Engineer: The target is an AraC family ligand binding domain-containing protein from Bacteroidaceae.

Target sequence: MTRLPRHRVSDISETGIRLRLFSPDNIRETPVNYVHQDDYYIFGFIESGTCNIRIDFKDYELAVNKTALILPGQVHCFTHSDQLSAYLLMIDSVFVEETSQRAFEQYTLTSQLICLSPQQQFSIAAITSSP

Starting minibinder sequence: HKKSYPDKEFELDDKRYVARKYDNGDVVIFLKDGDKKKKLSKKESVRIYLKKILPSLGLDFLFQ

Folding the sequences together gives this model.
């Protein structure tokens, strides 16, 4: 048995795609603050506020101009947050095509964060925050 | 009988899709065919949803 929690695909979605909302006013939904890994992809989009995350033993600060991409099997935890309003997009790795998996792996060899222009921030907000 | 938010339409590659978000956060993608909607498989839904968001992240070059 491993010491490190691994969140399973069955915990995220019956559809393979799940969006979670974190906000200062919703204390029932808080970022996972213990060290773990997942069998799904995570894209973290900050709407306002900031948070700190440790991924594969490196520390990152996330804000509205940055998105985190976390791959299945990457060890991570949220360590601190400040008035965080964010969307967490979770995608079951089983349904991600092999070519996409390789592209994401290749990207994270050189970067863990995606720096967003103001236009990109606006476009992402329209996709994630809209009911 | 899950509750959902209003459907959100979008276009990709000259086809029309609908993203349906449920109150538990699950997202399902439908392909529009005239007045009807066809629910995509999980694999197809993920493929289409990623293709929708990747350009907004500046990552579509990874899939050239």
């Amino acid at each position: 048995m491993t010491r490190l929690p691994r969140h399973r695909v069955s915990d995220i979605s019956e559809t393979g795609i799940r969006l979670r909302l974190f906000s200062p006013d919703n204390i029932r939904e808080t970022p996972v603050n213990y060290v773990h890994q997942d069998d799904y992809y995570i894209f973290g989009f900050i709407e306002s506020g900031t948070c700190n995350i440790r991924i594969d033993f490196k520390d990152y600060e996330l804000a509205v101009n940055k998105t985190a991409l976390i791959l299945p099997g990457q060890v991570h935890c949220f360590t601190h947050s400040d008035q965080l309003s964010a969307y967490l997009l979770m995608i079951d790795s089983v349904f991600v095509e092999e070519t996409s998996q390789r592209a994401f792996e290749q990207y994270t060899l050189t970067s863990q964060l995606i720096c967003l222009s103001p236009q990109q921030q606006f476009s992402i907000a329209a996709i994630t925050s809209s009911p | 009988h899950k509750k959902s938010y209003p459907d959100k339409e979008f276009e990709l590659d000259d086809k029309r899709y609908v993203a349906r978000k449920y109150d538990n956060g699950d997202v399902v993608i439908f392909l529009k065919d005239g007045d009807k909607k066809k629910k995509l498989s999980k694999k197809e839904s993920v493929r289409i949803y990623l293709k929708k968001i990747l350009p907004s992240l500046g990552l579509d070059f990874l899939f050239q």

Analyst: All structures and binding outcomes here are predicted, not measured.

Engineer: What do p.Lys21Ala, p.Lys42Phe and p.Tyr49Glu do to the starting binder, our template?

Analyst: Predicted binding is sharply reduced, and no reliable complex emerges. In the template, strand residue Lys21 only grazes the target. On the first helix, Lys42 hydrogen-bonds to the backbone of target Glu14, and Tyr49 covers target Ile17 and Leu89. Glutamate probably suits that nonpolar patch poorly, though no substitution is isolated.

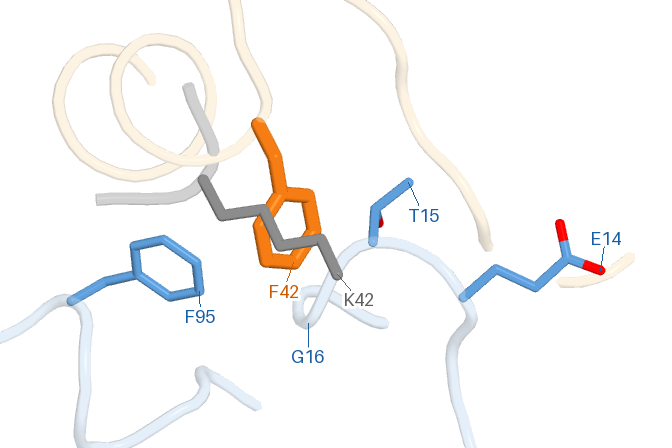
Binder p.Lys42Phe near target Glu14, Thr15 and Phe95, with the old side chain gray, the new orange and target residues blue. The close-ups each come from a single predicted structure, whose polar contacts are dashed; the text goes by what most predictions agree on, which may be fewer bonds.

Engineer: What about p.Asp26His with p.Lys42Phe?

Analyst: That candidate ranks far worse and cannot be placed with confidence. Binder Asp26, on the third strand, normally hydrogen-bonds to target Ser13 and forms a salt bridge with target Arg18. Histidine may fit that polar site badly, but phenylalanine, which lacks lysine's hydrogen-bond donor, is also suspect.

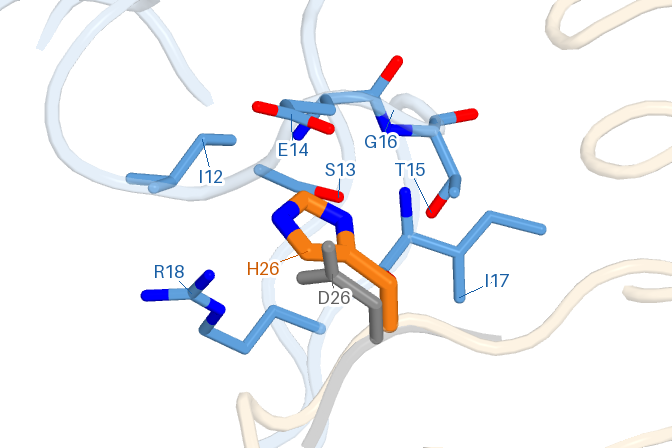
Binder p.Asp26His near target Ser13, Thr15 and Arg18.

Engineer: And p.Lys8Ala with p.Val46Glu?

Analyst: The predicted effect is strongly negative, leaving the binding geometry uncertain. The template's Lys8, on the first strand, bonds to the backbone of target Ala126. Its helical Val46 nestles among target Ile17, Ile91, Phe95 and Val96, where burying a charge is plausibly the larger cost.

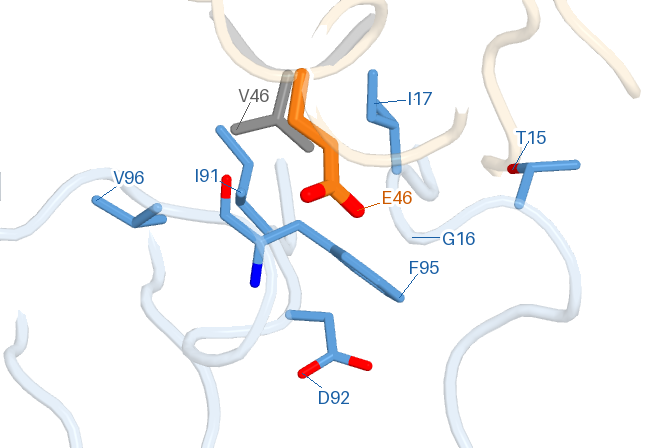
Binder p.Val46Glu near target Ile17, Ile91, Phe95 and Val96.

Engineer: How do p.Asp26Val and p.Lys43Trp fare?

Analyst: They are computed to be highly unfavorable, with no trustworthy docked structure. Valine cannot reproduce aspartate's polar bonds to target Ser13 and Arg18, while tryptophan adds bulk where the binder's helical Lys43 rests on target Phe95. Either could be responsible.

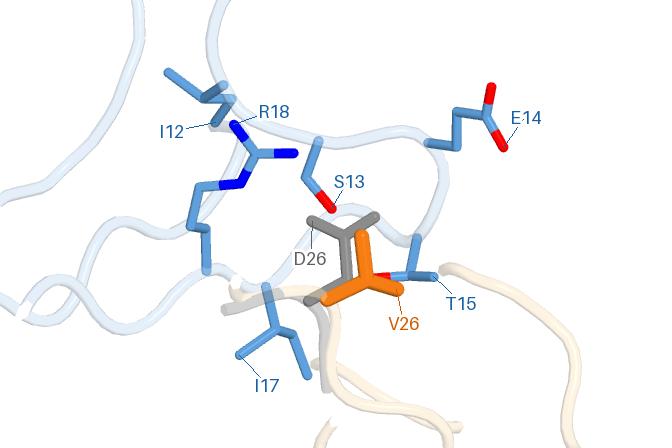
Binder p.Asp26Val near target Ser13, Thr15 and Arg18.

Engineer: What follows from p.Lys2Tyr and p.Leu59Ile?

Analyst: Predicted binding is essentially unchanged. Binder loop residue Lys2 only brushes target Glu14, and tyrosine finds no lasting partner. On the second helix, isoleucine keeps leucine's contacts with target Tyr107 and Ile114, suggesting that this patch accepts either aliphatic shape.

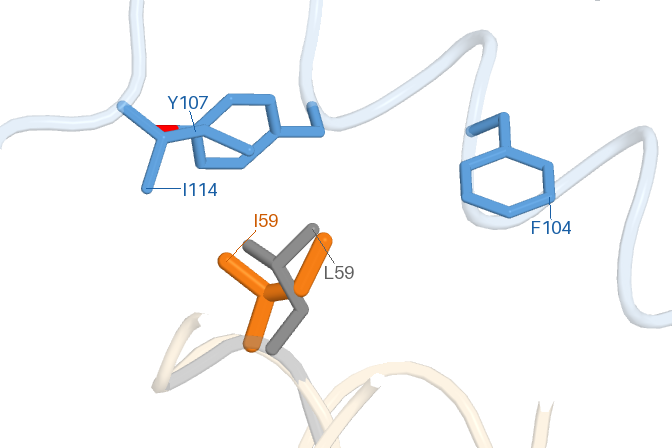
Binder p.Leu59Ile near target Phe104, Tyr107 and Ile114.

Engineer: And from p.Lys36Ile with p.Leu57Met?

Analyst: This candidate ranks about level with the template. Binder position 36, on the fourth strand, has no stable target contact either way. At first-helix position 57, methionine retains target Phe43, Phe45 and Ile124 but loses Ile114, so a flexible hydrophobic chain seems an adequate replacement.

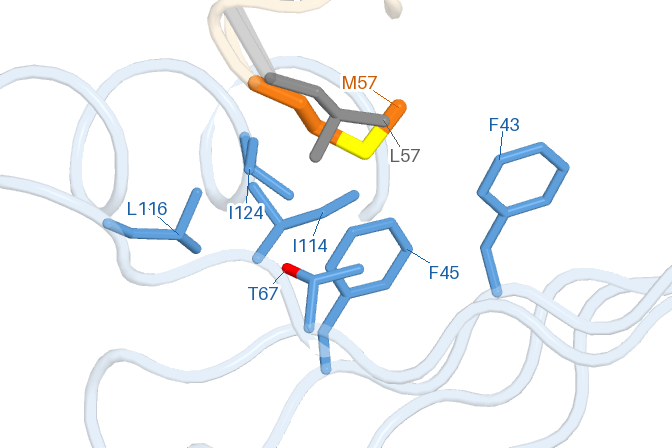
Binder p.Leu57Met near target Phe43, Phe45, Ile114 and Ile124.

Engineer: What happens with p.Lys8Phe and p.Tyr49Phe?

Analyst: The predicted effect is neutral. Binder position 8 trades its hydrogen bond to target Ala126 for packing against Ile127. Binder Phe49 still covers target Ile17 and Leu89 and also reaches Ile127, suggesting that the ring matters more than the hydroxyl.

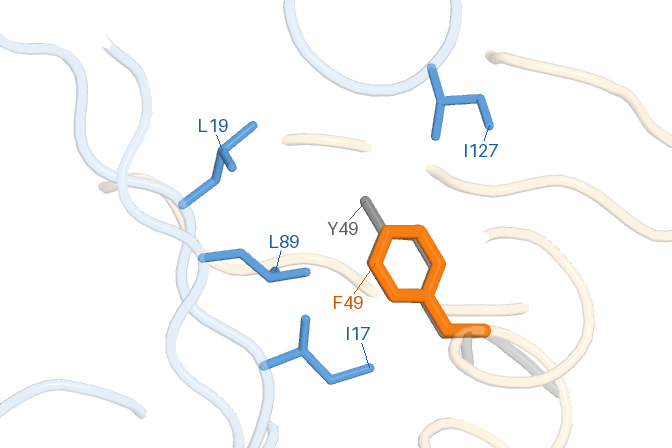
Binder p.Tyr49Phe near target Ile17, Leu89 and Ile127.

Engineer: How about p.Tyr5Val, p.Val27Phe and p.Lys43Ala?

Analyst: The modelled interface deteriorates. On the binder's third strand, Phe27 keeps the backbone bonds to target Thr15 and Ile17 and adds contact with Leu19 and Thr128. However, the shortened side chains at loop position 5 and helix position 43 largely let go of target Pro131 and Phe95, respectively. Those losses may outweigh the gain, or the ring may fit awkwardly.

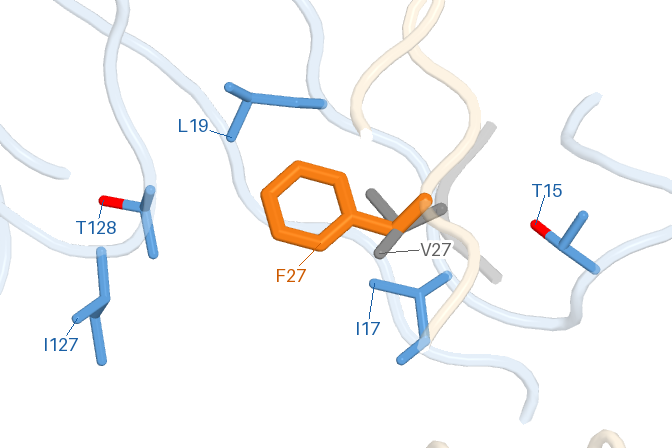
Binder p.Val27Phe near target Ile17, Leu19 and Thr128.

Engineer: What do p.Lys42Thr, p.Leu62Met and p.Phe63Glu give?

Analyst: Predicted binding stays about the same. Binder Thr42 keeps target Phe95 but loses Glu14 and Thr15. On the binder's second helix, position 62 shifts from target Ala103 and Tyr107 to Phe104, while position 63 gives up target Ser100, Ala103 and Phe104. That ring appears dispensable, at least alongside these substitutions.

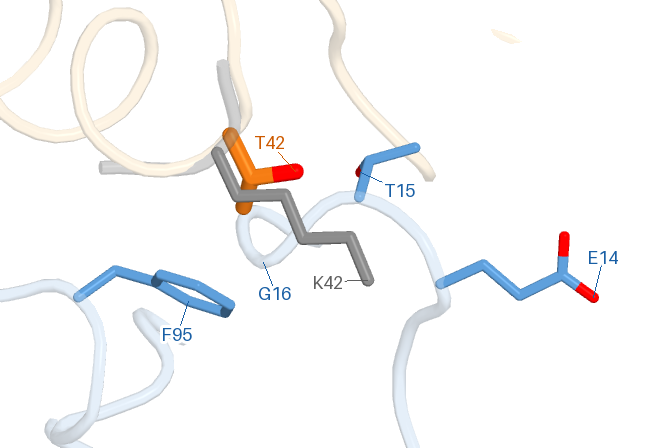
Binder p.Lys42Thr near target Glu14, Thr15 and Phe95.

Engineer: And p.Val27Ile with p.Ser56Leu?

Analyst: Predicted binding is improved, and this candidate becomes the template. Binder Ile27 preserves the backbone pairing and the packing against target Ile17. On the first helix, Leu56 meets target Ile127, whereas serine lies against Ile124. More nonpolar surface beside these isoleucines plausibly helps, though neither substitution can take sole credit.

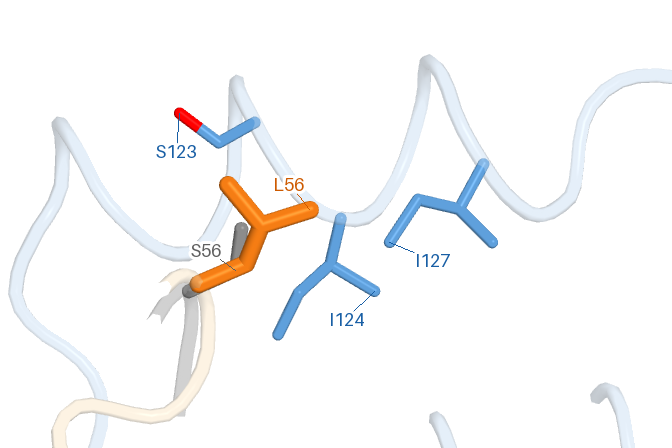
Binder p.Ser56Leu near target Ser123, Ile124 and Ile127.

Engineer: On that template, what about p.Leu12Val and p.Lys42Arg?

Analyst: The pair ranks better and is carried forward. Binder position 12, on the first strand, has no persistent target contact before or after. Arg42 lies along target Glu14, Thr15 and Phe95 without lysine's hydrogen bond. Meanwhile, binder Lys8 gains contacts with target Ala126, Ile127 and Ser130, and some others are lost, so the benefit may be indirect.

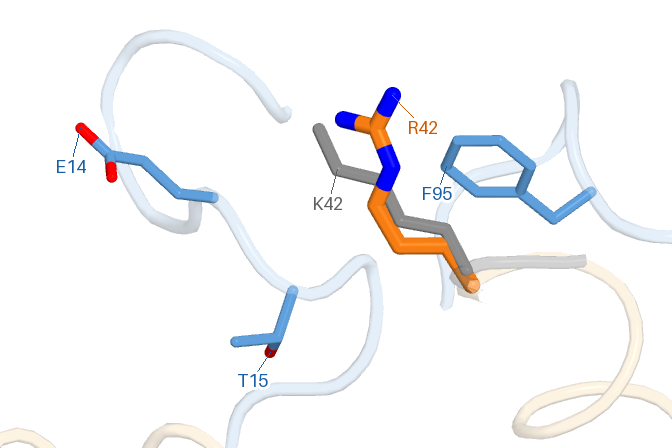
Binder p.Lys42Arg near target Glu14, Thr15 and Phe95.

Engineer: How do p.Gly25Arg, p.Ile27Leu and p.Phe63Tyr compare?

Analyst: The modelled interface deteriorates greatly. The binder's third strand keeps its backbone bonds, with Arg25 adding packing against target Arg18 and Leu19, and Leu27 still meeting target Ile17. Binder Tyr63 leaves the helical patch around target Phe104, and binder Lys8 changes partners. Since losing that patch is tolerated with glutamate at 63, the contacts do not readily explain the drop.

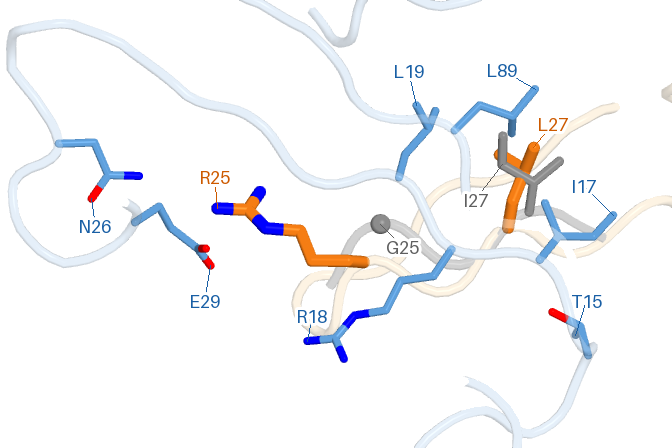
Binder p.Gly25Arg and p.Ile27Leu near target Thr15, Ile17, Arg18 and Leu19.

Engineer: What about p.Asp26Asn with the reversion p.Arg42Lys?

Analyst: The computed result is roughly a tie, so the template stands. Binder Asn26 loses the salt bridge to target Arg18 but keeps the hydrogen bond to Ser13, and binder Lys42 regains the backbone of target Glu14. A small polar side chain at 26 apparently suffices here without a charge.

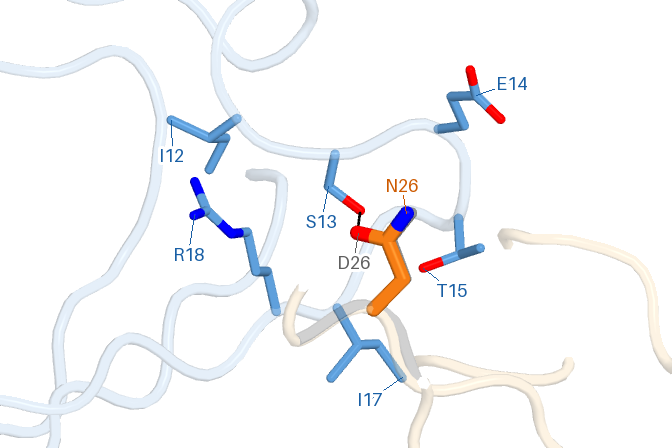
Binder p.Asp26Asn near target Ser13, Thr15 and Arg18.

Engineer: What comes of p.Ser45Phe and p.Ile53Gln?

Analyst: Predicted binding is greatly reduced, with no dependable placement. On the template's first helix, Ser45 just skims target Ile17, and Ile53 sits against target Ile124. Phenylalanine may crowd the former site, and glutamine may bring an unsatisfied polar group into the latter.

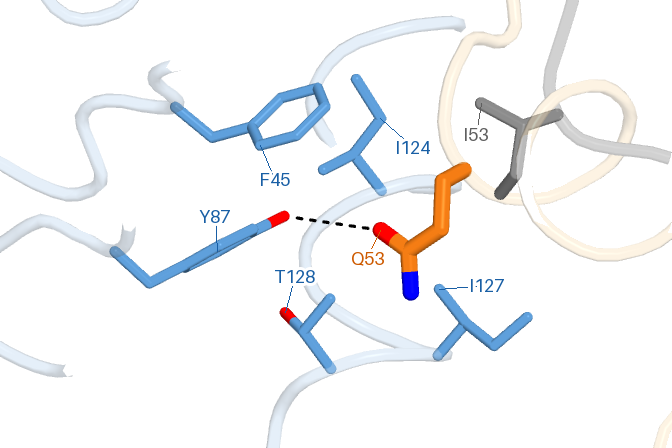
Binder p.Ile53Gln near target Phe45, Ile124 and Ile127.

Engineer: And p.Asp26Asn with p.Arg42Trp?

Analyst: That ranks far worse than the template. Binder Trp42 contacts target Glu14, Thr15 and Phe95, but binder Asn26 loses its hold on target Ser13. The candidate pairing Asn26 with Lys42 is tolerated, which implicates tryptophan in this setting. Its bulk may disturb how the binder's strand meets the target loop, consistent with both Phe42 candidates.

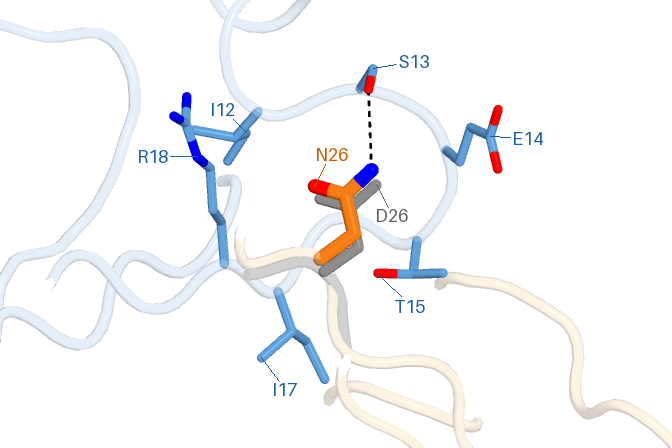
Binder p.Asp26Asn near target Ile12, Ser13, Glu14 and Arg18.

Engineer: What do p.Lys21Arg, p.Val28Ala and p.Ser45Gly do?

Analyst: Their predicted effect is positive, and all three enter the template. On the second strand, binder Arg21 keeps the bonds that lysine by now makes to the backbone of target Thr128, Ser129 and Ser130, and adds packing against Leu19 and Ser129. Its long chain and multiple donors seem suited to that stretch. Binder Ala28 mostly withdraws from target Thr15, while Gly45, like serine, hardly reaches target Ile17. These smaller residues may also ease the fit.

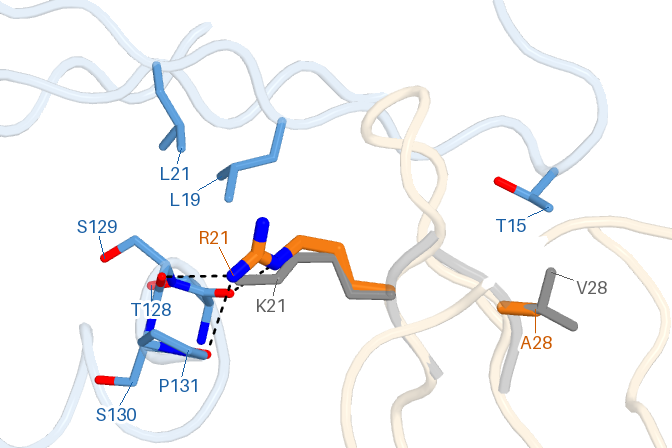
Binder p.Lys21Arg and p.Val28Ala near target Thr15, Leu19, Thr128, Ser129 and Ser130.

Engineer: How about p.Arg21Tyr and p.Asn24Gln?

Analyst: They are computed to be unfavorable and are not kept. Binder loop position 24 holds its backbone bond to target Arg18 either way. Tyr21 still meets target Leu19, but exchanges the bonds to target Thr128, Ser129 and Ser130 for bonding to the Ile127 backbone. Losing that network is a likely cost, although binder Lys2 also loses a salt bridge with target Glu14.

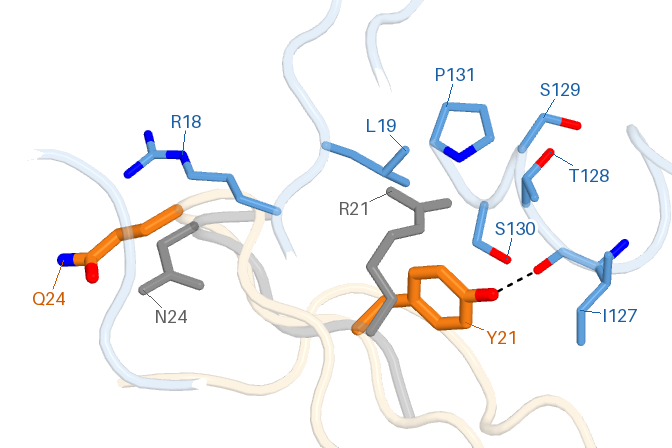
Binder p.Arg21Tyr and p.Asn24Gln near target Arg18, Leu19 and Ile127 through Pro131.

Engineer: Which design is best overall?

Analyst: The one carrying p.Leu12Val, p.Lys21Arg, p.Val27Ile, p.Val28Ala, p.Lys42Arg, p.Ser45Gly and p.Ser56Leu. It ranks far better than the start, with a confidently predicted interface.

Final sequence: HKKSYPDKEFEVDDKRYVARRYDNGDIAIFLKDGDKKKKLSRKEGVRIYLKKILPLLGLDFLFQ

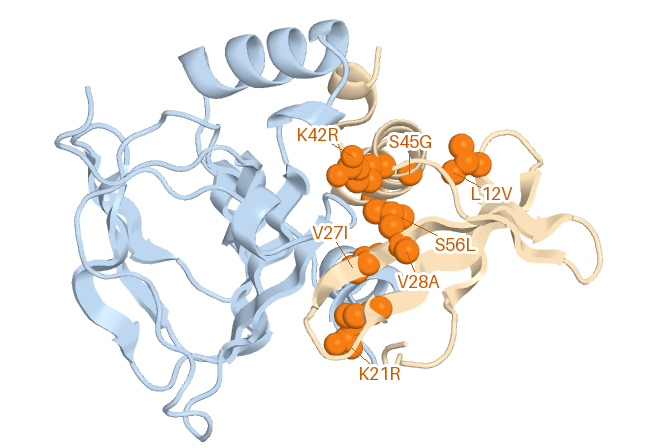
The final complex, with the target pale blue, the binder pale orange and side chains that differ from the start as orange spheres.

Engineer: So what does this target want from a binder?

Analyst: The predictions favor a paired strand beside a hydrophobic helical face. Binder Gly25 and Ile27 make backbone bonds along target Thr15, Ile17 and Leu19. Binder Val46, Tyr49 and Leu50 cover the patch around target Ile17, Leu89 and Ile91, with phenylalanine also tolerated at 49. Binder Ile53, Leu54, Leu56 and Leu57 engage the region of target Phe43, Phe45 and Ile124, while binder Leu59, Phe61 and Leu62 gather around target Tyr107.

At the edges, the predictions favor arginine at binder position 21 for the target's terminal backbone, aspartate or asparagine at 26 for target Ser13, and arginine or lysine at 42 beside target Phe95, where threonine is also tolerated. They argue against aromatic bulk at binder positions 42 and 45, charged or polar replacements at 46, 49 and 53, and histidine or valine at 26. Because the substitutions come in groups, most of these single-position preferences remain inferences.